# Mutating a nanobody against a Vividuovirus DUF7352 protein

The target was a DUF7352 domain-containing protein from Vividuovirus.

Target sequence: MHRTARMNEPTLTIHRRTVGVTDWQSFTVPGYVKRLLSVALSRDPLLAEIGIDMWYEVYPEHEGASEVAVQVIGTGGRFPTARLGDPIGTVVTPAGMVWHVYAYSKFEAPQ

Starting nanobody, numbered sequentially rather than by an antibody scheme: QVQLVESGGGLVQVGGSLRLSCVVSGSVKSLLDIGWYRQAPGKRREMVADIQDDGTTNYAGSVKGRFTISRDNAKKTSYLQMNNVKPEDTGVYYCRLVSARIYWGQGTQVTVSS

Predicted starting complex, target first:
């Protein structure tokens, strides 16, 4: 009987998550999120006013998980700059709302 | 008014199985993610599994291969099938819904005994 040896090279992939248009939110990604890539309106027309797709690079087999924190900010609004994260993108809804998305990820080892 | 009601919790023996249900009631605009989180005494609430609007599933490493999440959008319900449970699976299990807002249920207790 042969045990499968673990590969020494981590496998990187791109995952997608639909986030809501809310002030501050976070979600857990199993594994290590390497990089936040981009955002776009949800491709589902029923969600286009409230849902924003986000893509990111992840090592899904890495032990632990990443918390991704997201802030959605309207044009002309004031917002704090501390712990804001990186600007990821801007989306314009069919109703003409303009949303600017900032996000960052933080890896947490297993508890 | 939107409510999430978890059910199916209880006492289960090590190695056994249990099925949790989360029913979303009330008027919601849409269902994005539905997820299950758990909290053991003295620990922070942690993600267990979630299922996205397109059916994509994600699992914490500690439950992968043992737990299965599913959803029935017609019934606005998510299920968490827990197989081969371990003592470390003990805790309060919460349902989380992402819609125009984030909603949480009140939780259902799962206790794994030897």
């Amino acid at each position: 009987m042969h045990r499968t040896a673990r590969m020494n090279e981590p496998t990187l992939t791109i995952h997608r998550r639909t986030v809501g248009v809310t002030d501050w939110q976070s979600f857990t990604v199993p594994g290590y999120v390497k990089r936040l890539l981009s955002v776009a309106l949800s491709r589902d027309p029923l969600l286009a006013e409230i849902g924003i797709d986000m893509w990111y690079e992840v090592y899904p087999e890495h032990e632990g998980a990443s918390e991704v924190a997201v802030q959605v900010i309207g044009t002309g609004g004031r917002f704090p700059t501390a712990r804001l994260g990186d600007p990821i993108g801007t989306v314009v809804t069919p109703a003409g709302m303009v949303w600017h998305v900032y996000a960052y990820s933080k890896f947490e080892a297993p508890q | 008014q939107v409510q999430l009601v978890e059910s199916g919790g209880g006492l289960v023996q090590v190695g056994g199985s249990l099925r949790l249900s989360c029913v979303v009631s009330g008027s919601v605009k849409s269902l994005l993610d539905i997820g299950w989180y758990r909290q053991a005494p003295g620990k922070r609430r942690e993600m267990v599994a979630d299922i996205q609007d397109d059916g994509t599933t994600n699992y914490a490493g500690s439950v992968k291969g043992r737990f299965t999440i599913s959803r029935d959008n017609a019934k606005k319900t998510s299920y968490l099938q827990m197989n081969n449970v371990k003592p470390e699976d003990t805790g309060v299990y919460y349902c989380r819904l992402v819609s125009a807002r984030i909603y949480w249920g009140q939780g259902t207790q799962v206790t794994v005994s030897s």

However plausible they may seem, the structures and binding effects described here were computed, not measured.

## Step 1. p.Ser30Leu + p.Asp33Ser + p.Tyr59Ser

In the binder's CDR1, Ser30 grazed target Leu47 and Ile50, and Asp33 formed a salt bridge with target Arg17. In CDR2, Tyr59 brushed target Pro30. With all three mutated, predicted binding was greatly reduced. The variant could not be placed reliably on the target. Losing the salt bridge was a plausible cause, though this step did not isolate it.

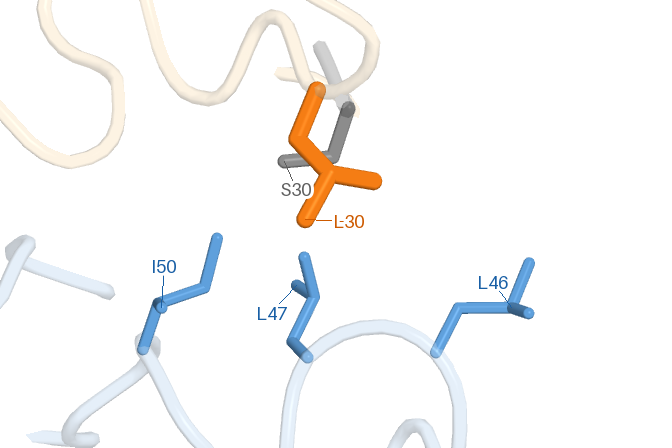
The p.Ser30Leu site, with the old side chain in gray, the new one in orange, and target Leu46, Leu47 and Ile50 in blue. Only one of the repeated predictions is pictured each time, with dashes for its possible hydrogen bonds; the text goes by what most predictions agree on, which may be fewer bonds.

## Step 2. p.Ser30Gly + p.Leu32Gln + p.Arg96Gln

Binder Ser30 changed along with Leu32, which rested against target Thr18 and Leu47, and Arg96 of CDR3, which hydrogen-bonded to the backbone of target Ser26. This combination came out far behind in the prediction. No dependable pose emerged, perhaps because a packing residue became polar, the hydrogen bond was lost, or both.

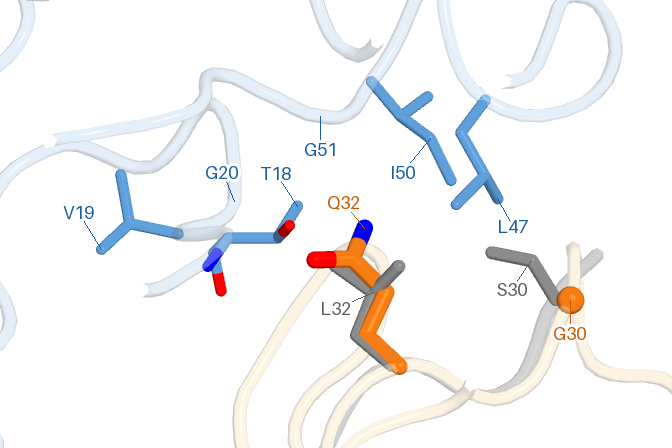
Mutations p.Leu32Gln and p.Ser30Gly, overlaid on the parent's pose near target Thr18, Leu47 and Ile50.

## Step 3. p.Leu32Ile

Binder Leu32, the CDR1 residue against target Thr18 and Leu47, was exchanged for its isomer. Predicted binding was improved, and the variant became the parent for further mutation. Ile32 kept both contacts and also reached target Ile50, suggesting that branching nearer the backbone fitted this largely nonpolar patch better. The gain came even though binder Asp53 now lay near the like charge of target Asp44.

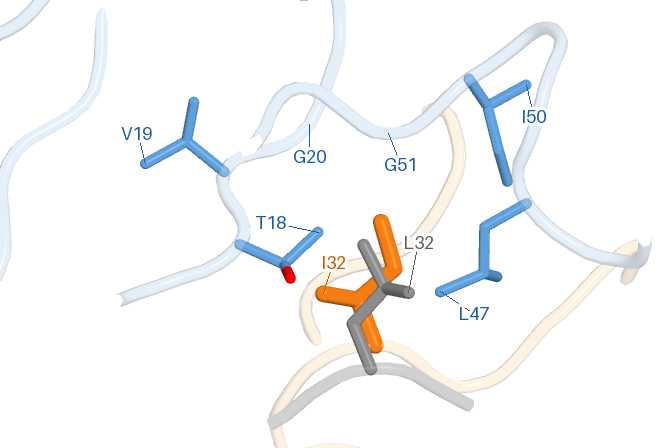
The p.Leu32Ile site beside target Thr18, Leu47 and Ile50.

## Step 4. p.Ser99Ile

Ser99 in CDR3 made only glancing contact with target Gly20 and Ile50. Isoleucine here was predicted to be strongly deleterious. It touched those residues just as lightly, while binder Ile32 lost its packing against target Ile50. Disturbing that contact may have outweighed a new salt bridge between binder Asp53 and target Arg16.

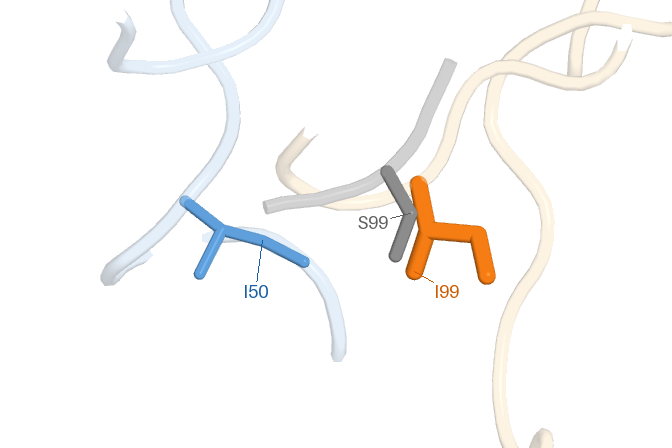
The p.Ser99Ile site with target Ile50.

## Step 5. p.Asp33Arg + p.Asp54His + p.Asn58Glu

Binder Asp33 was paired with target Arg17. In CDR2, Asp54 formed a salt bridge with target Arg16, and Asn58 lay against target Pro30. Together, the mutations were predicted to diminish binding sharply. No convincing complex formed in the model. Removing two acids that faced arginines, and making one of those positions positive, probably spoiled the charge match.

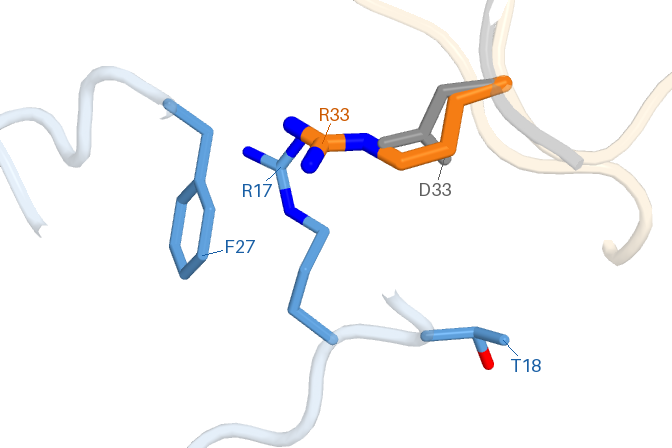
Mutation p.Asp33Arg, overlaid on the parent's pose near target Arg17, Thr18 and Phe27.

## Step 6. p.Ser30Tyr + p.Asp54Gln + p.Val98Tyr

In the parent, Ser30 hydrogen-bonded to the backbone of target Leu46, Asp54 paired with target Arg16, and Val98 of CDR3 skimmed target Gly20. Replacing them was expected to reduce affinity greatly. The binding mode became uncertain. Two bulky rings may have crowded the interface, and neutral glutamine could not supply a salt bridge.

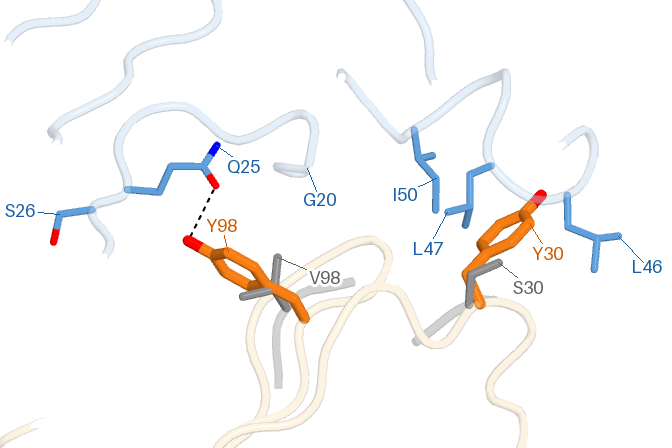
Mutations p.Ser30Tyr and p.Val98Tyr with target Gly20, Gln25, Leu46, Leu47 and Ile50.

## Step 7. p.Ser30Asp

Binder Ser30, with its hydrogen bond to target Leu46, was now mutated alone. The variant fell far behind the parent in the prediction. Asp30 lay against target Leu47 and Ile50 in place of that bond. A carboxylate beside hydrophobic side chains sheds water without gaining a partner, which likely explained the penalty.

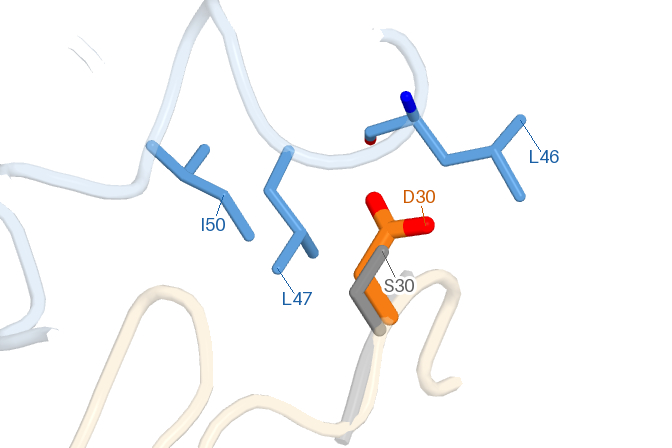
The p.Ser30Asp site beside target Leu46, Leu47 and Ile50.

## Step 8. p.Gln52Arg + p.Asp54Asn + p.Ser99Asp

Gln52 of CDR2 leaned on target Arg17, binder Asp54 bridged to target Arg16, and binder Ser99 sat at the edge of target Gly20 and Ile50. Predicted binding was severely reduced, and no trustworthy pose was found. Adding a positive charge and removing a negative one beside the target's arginines was a likely cause, although Asp99 could also have contributed.

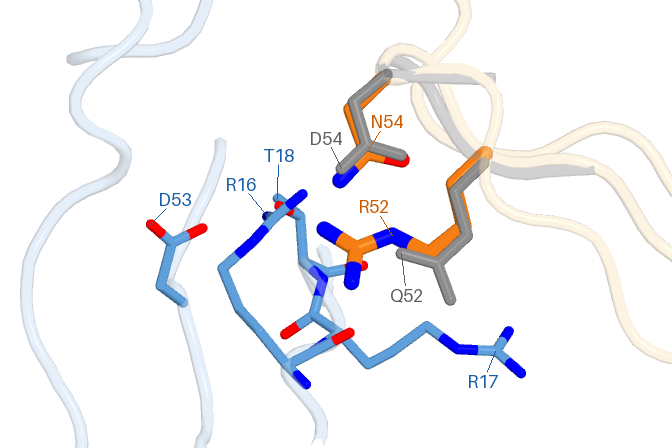
Mutations p.Gln52Arg and p.Asp54Asn, overlaid on the parent's pose near target Arg16, Arg17 and Thr18.

## Step 9. p.Ile32Phe + p.Asp33Leu + p.Val98Leu

Binder Ile32 nestled against target Thr18, Leu47 and Ile50, while Asp33 paired with target Arg17 and Val98 grazed target Gly20. The set was predicted to be highly deleterious. In a shifted pose, Phe32 added target Val19 to its contacts, and Leu98 met target Gly20, Val21 and Ile50. However, Leu33 had no steady partner, and binder Ser30, Met47 and Gln52 lost their contacts with target Leu46, Pro30 and Arg17, respectively. The extra hydrophobic packing apparently could not repay these losses.

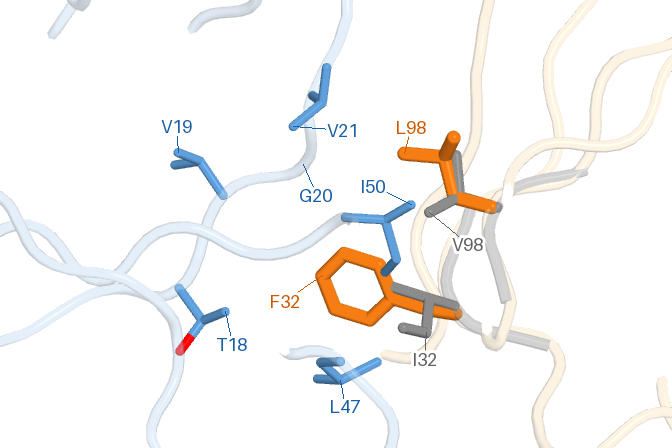
Mutations p.Ile32Phe and p.Val98Leu near target Val19, Gly20, Val21 and Ile50, with the parent overlaid on the new pose.

## Step 10. p.Ile32Thr

Binder Ile32, in contact with target Thr18, Leu47 and Ile50, gave way to another beta-branched residue. Threonine was expected to reduce affinity substantially. The model found no reliable placement, suggesting that this position needed nonpolar bulk and that branching alone was insufficient.

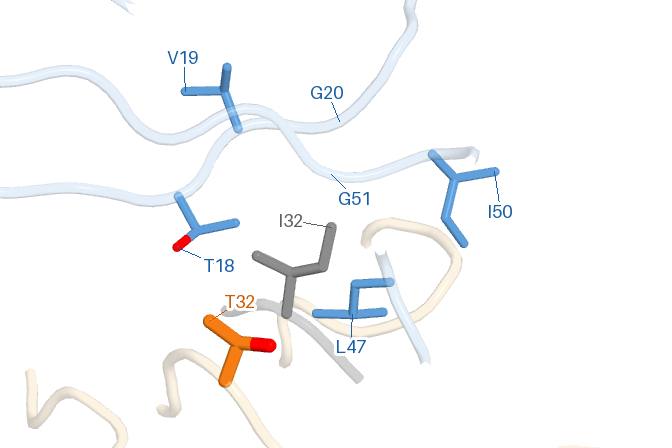
The p.Ile32Thr site with target Thr18, Leu47 and Ile50.

## Step 11. p.Ser30Gly

Binder Ser30, still hydrogen-bonded to the backbone of target Leu46, was stripped of its side chain. This was predicted to boost binding, and the variant became the parent. Gly30 lacked the hydrogen bond and only brushed target Leu47 and Ile50, so contacts did not explain the gain. Glycine may have let CDR1 adopt a more comfortable backbone shape. The result also suggested that the other two mutations had caused the loss in step 2.

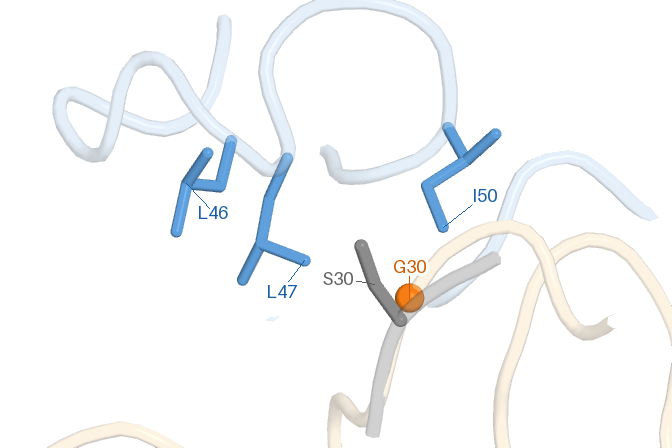
The p.Ser30Gly site beside target Leu46, Leu47 and Ile50.

## Step 12. p.Val98Leu

Val98 in CDR3 lightly touched target Gly20 and Gln25. With leucine there, predicted binding was reduced. Leu98 packed against target Val19 and Gly20, but binder Arg96 now sat close to target Arg17. Repulsion between these positive charges may have cost more than the packing provided.

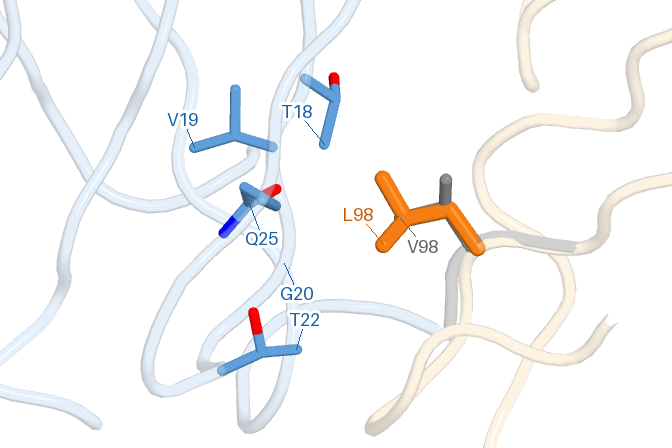
The p.Val98Leu site with target Val19, Gly20 and Gln25.

## Step 13. p.Asp33Glu

Binder Asp33, a salt-bridge partner of target Arg17, was lengthened by one methylene group. The mutation was predicted to be about neutral, and the parent was retained. Glu33 made the same bridge, so charge seemed to matter more here than exact reach.

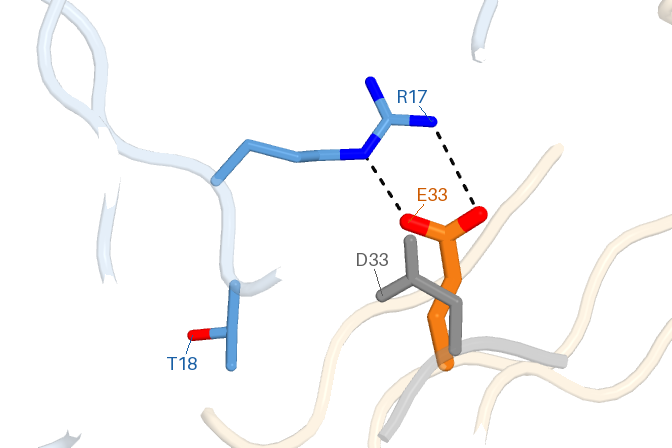
The p.Asp33Glu site beside target Arg17 and Thr18.

## Step 14. p.Gly30Glu + p.Tyr59Thr + p.Arg96Tyr

Binder Gly30 skirted target Leu47 and Ile50, Tyr59 just reached target Pro30, and Arg96 hydrogen-bonded to the backbone of target Ser26. In the prediction, the triple mutant came out far behind. Its pose was unresolved. An acid at position 30 recalled step 7, and losing Arg96 may have added to the damage.

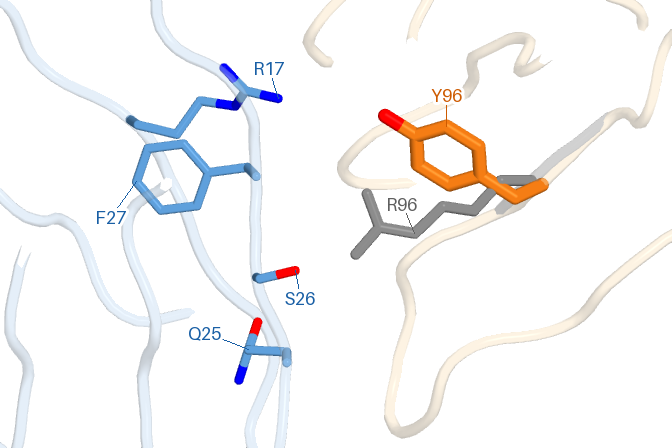
Mutation p.Arg96Tyr, overlaid on the parent's pose near target Arg17, Gln25 and Ser26.

## Step 15. p.Ala100Lys

Ala100 of CDR3 rested on target Ile50. Lysine left predicted binding essentially unchanged and was not carried forward. Lys100 contacted target Val21 as well as Ile50, and binder Gln52 gained a hydrogen bond to the backbone of target Arg16. The cost of confining a long, charged side chain may have offset these additions.

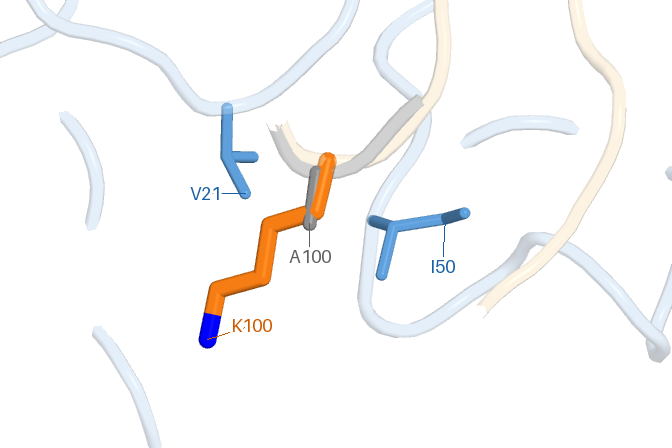
The p.Ala100Lys site with target Val21 and Ile50.

## Step 16. p.Lys29Leu

Lys29 of CDR1 also lay against target Ile50. The leucine variant came out roughly level in the prediction, so lysine stayed. Leu29 preserved the contact, suggesting that either leucine or the hydrocarbon stem of lysine could supply it.

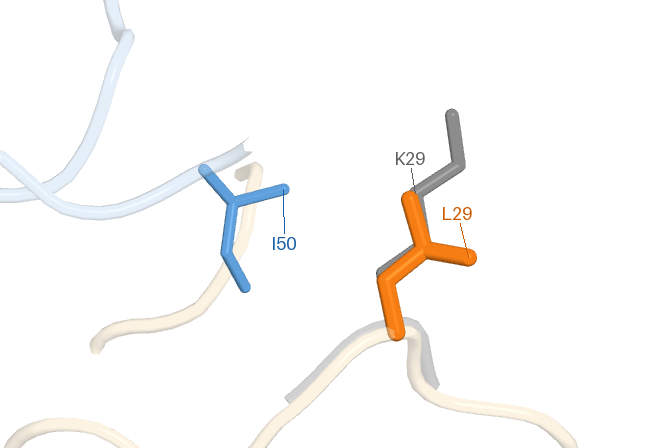
The p.Lys29Leu site beside target Ile50.

## Step 17. p.Asp33Glu + p.Gln52Ser + p.Asp53His

Binder Asp33 bridged to target Arg17, against which binder Gln52 also packed. Asp53 of CDR2 hydrogen-bonded to target Thr18 and touched target Leu47, but sat near the negative charge of target Asp44. The combination was expected to enhance affinity and became the parent.

Glu33 kept the salt bridge, Ser52 only grazed target Thr18, and His53 packed against target Thr18, Asp44 and Leu47. Replacing repulsion between acids with packing was a plausible explanation. Since p.Asp33Glu alone had been neutral, the CDR2 mutations probably contributed, but their effects could not be separated.

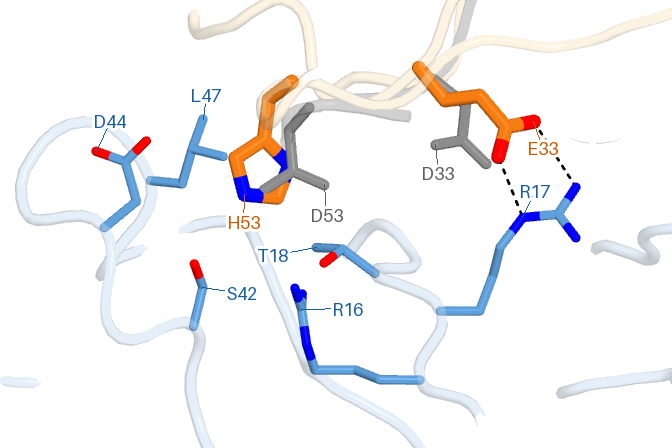
Mutations p.Asp53His and p.Asp33Glu with target Arg17, Thr18, Asp44 and Leu47.

## Step 18. p.Glu33Met

Binder Glu33, paired with target Arg17, was exchanged for an uncharged residue of similar length. Methionine was predicted to diminish binding, and the parent was kept. Met33 still lay against Arg17, but packing apparently could not substitute for the salt bridge.

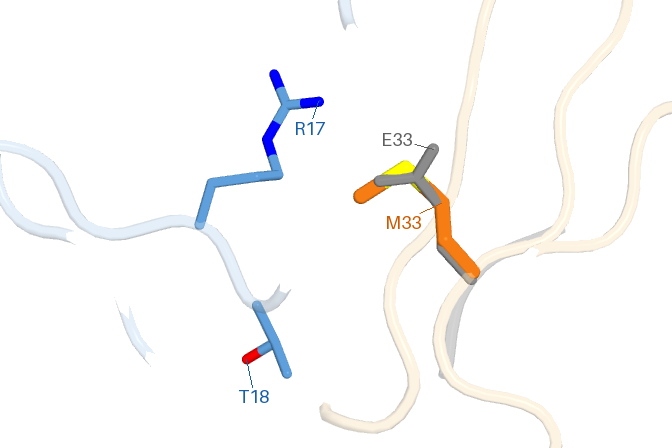
The p.Glu33Met site beside target Arg17 and Thr18.

## The final design

The best design came from step 17 and carried p.Ser30Gly + p.Leu32Ile + p.Asp33Glu + p.Gln52Ser + p.Asp53His. Its predicted binding was greatly improved over the start, and its interface was modelled with confidence.

Final sequence: QVQLVESGGGLVQVGGSLRLSCVVSGSVKGLIEIGWYRQAPGKRREMVADISHDGTTNYAGSVKGRFTISRDNAKKTSYLQMNNVKPEDTGVYYCRLVSARIYWGQGTQVTVSS

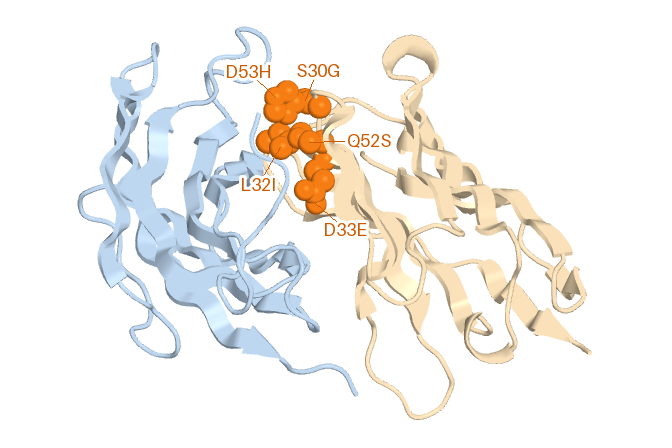
The final complex, with the target in pale blue, the binder in pale orange, and side chains that differ from the start as orange spheres.

## What this target wanted from a binder

The predictions favored acids facing the target's strand arginines: binder Asp50 and either Asp33 or Glu33 for target Arg17, and binder Asp54 for target Arg16. Only position 33 was tested alone, though every combination that removed Asp54 fared poorly.

They also favored well-fitted nonpolar packing around target Thr18, Leu47 and Ile50. Isoleucine was the best residue tried at binder position 32, and glycine at nearby position 30. Binder positions 29 and 100 each tolerated either lysine or a nonpolar residue against target Ile50. Near target Asp44, the preferred design had His53 in place of an acid, accompanied by the small Ser52.

The rest of the modelled interface came from binder Met47 on target Thr28 and Pro30, binder Asn58 on target Pro30, binder Ile102 on target Gln25, and the hydrogen bond from binder Arg96 to the backbone of target Ser26.

The predictions disfavored an acid at binder position 30, a polar residue at 32, loss of the acid at 33, larger side chains at 98 or 99, and combinations that added positive charge near the target's arginines. Extra hydrophobic contact brought no predicted benefit when it came at the expense of the charge match.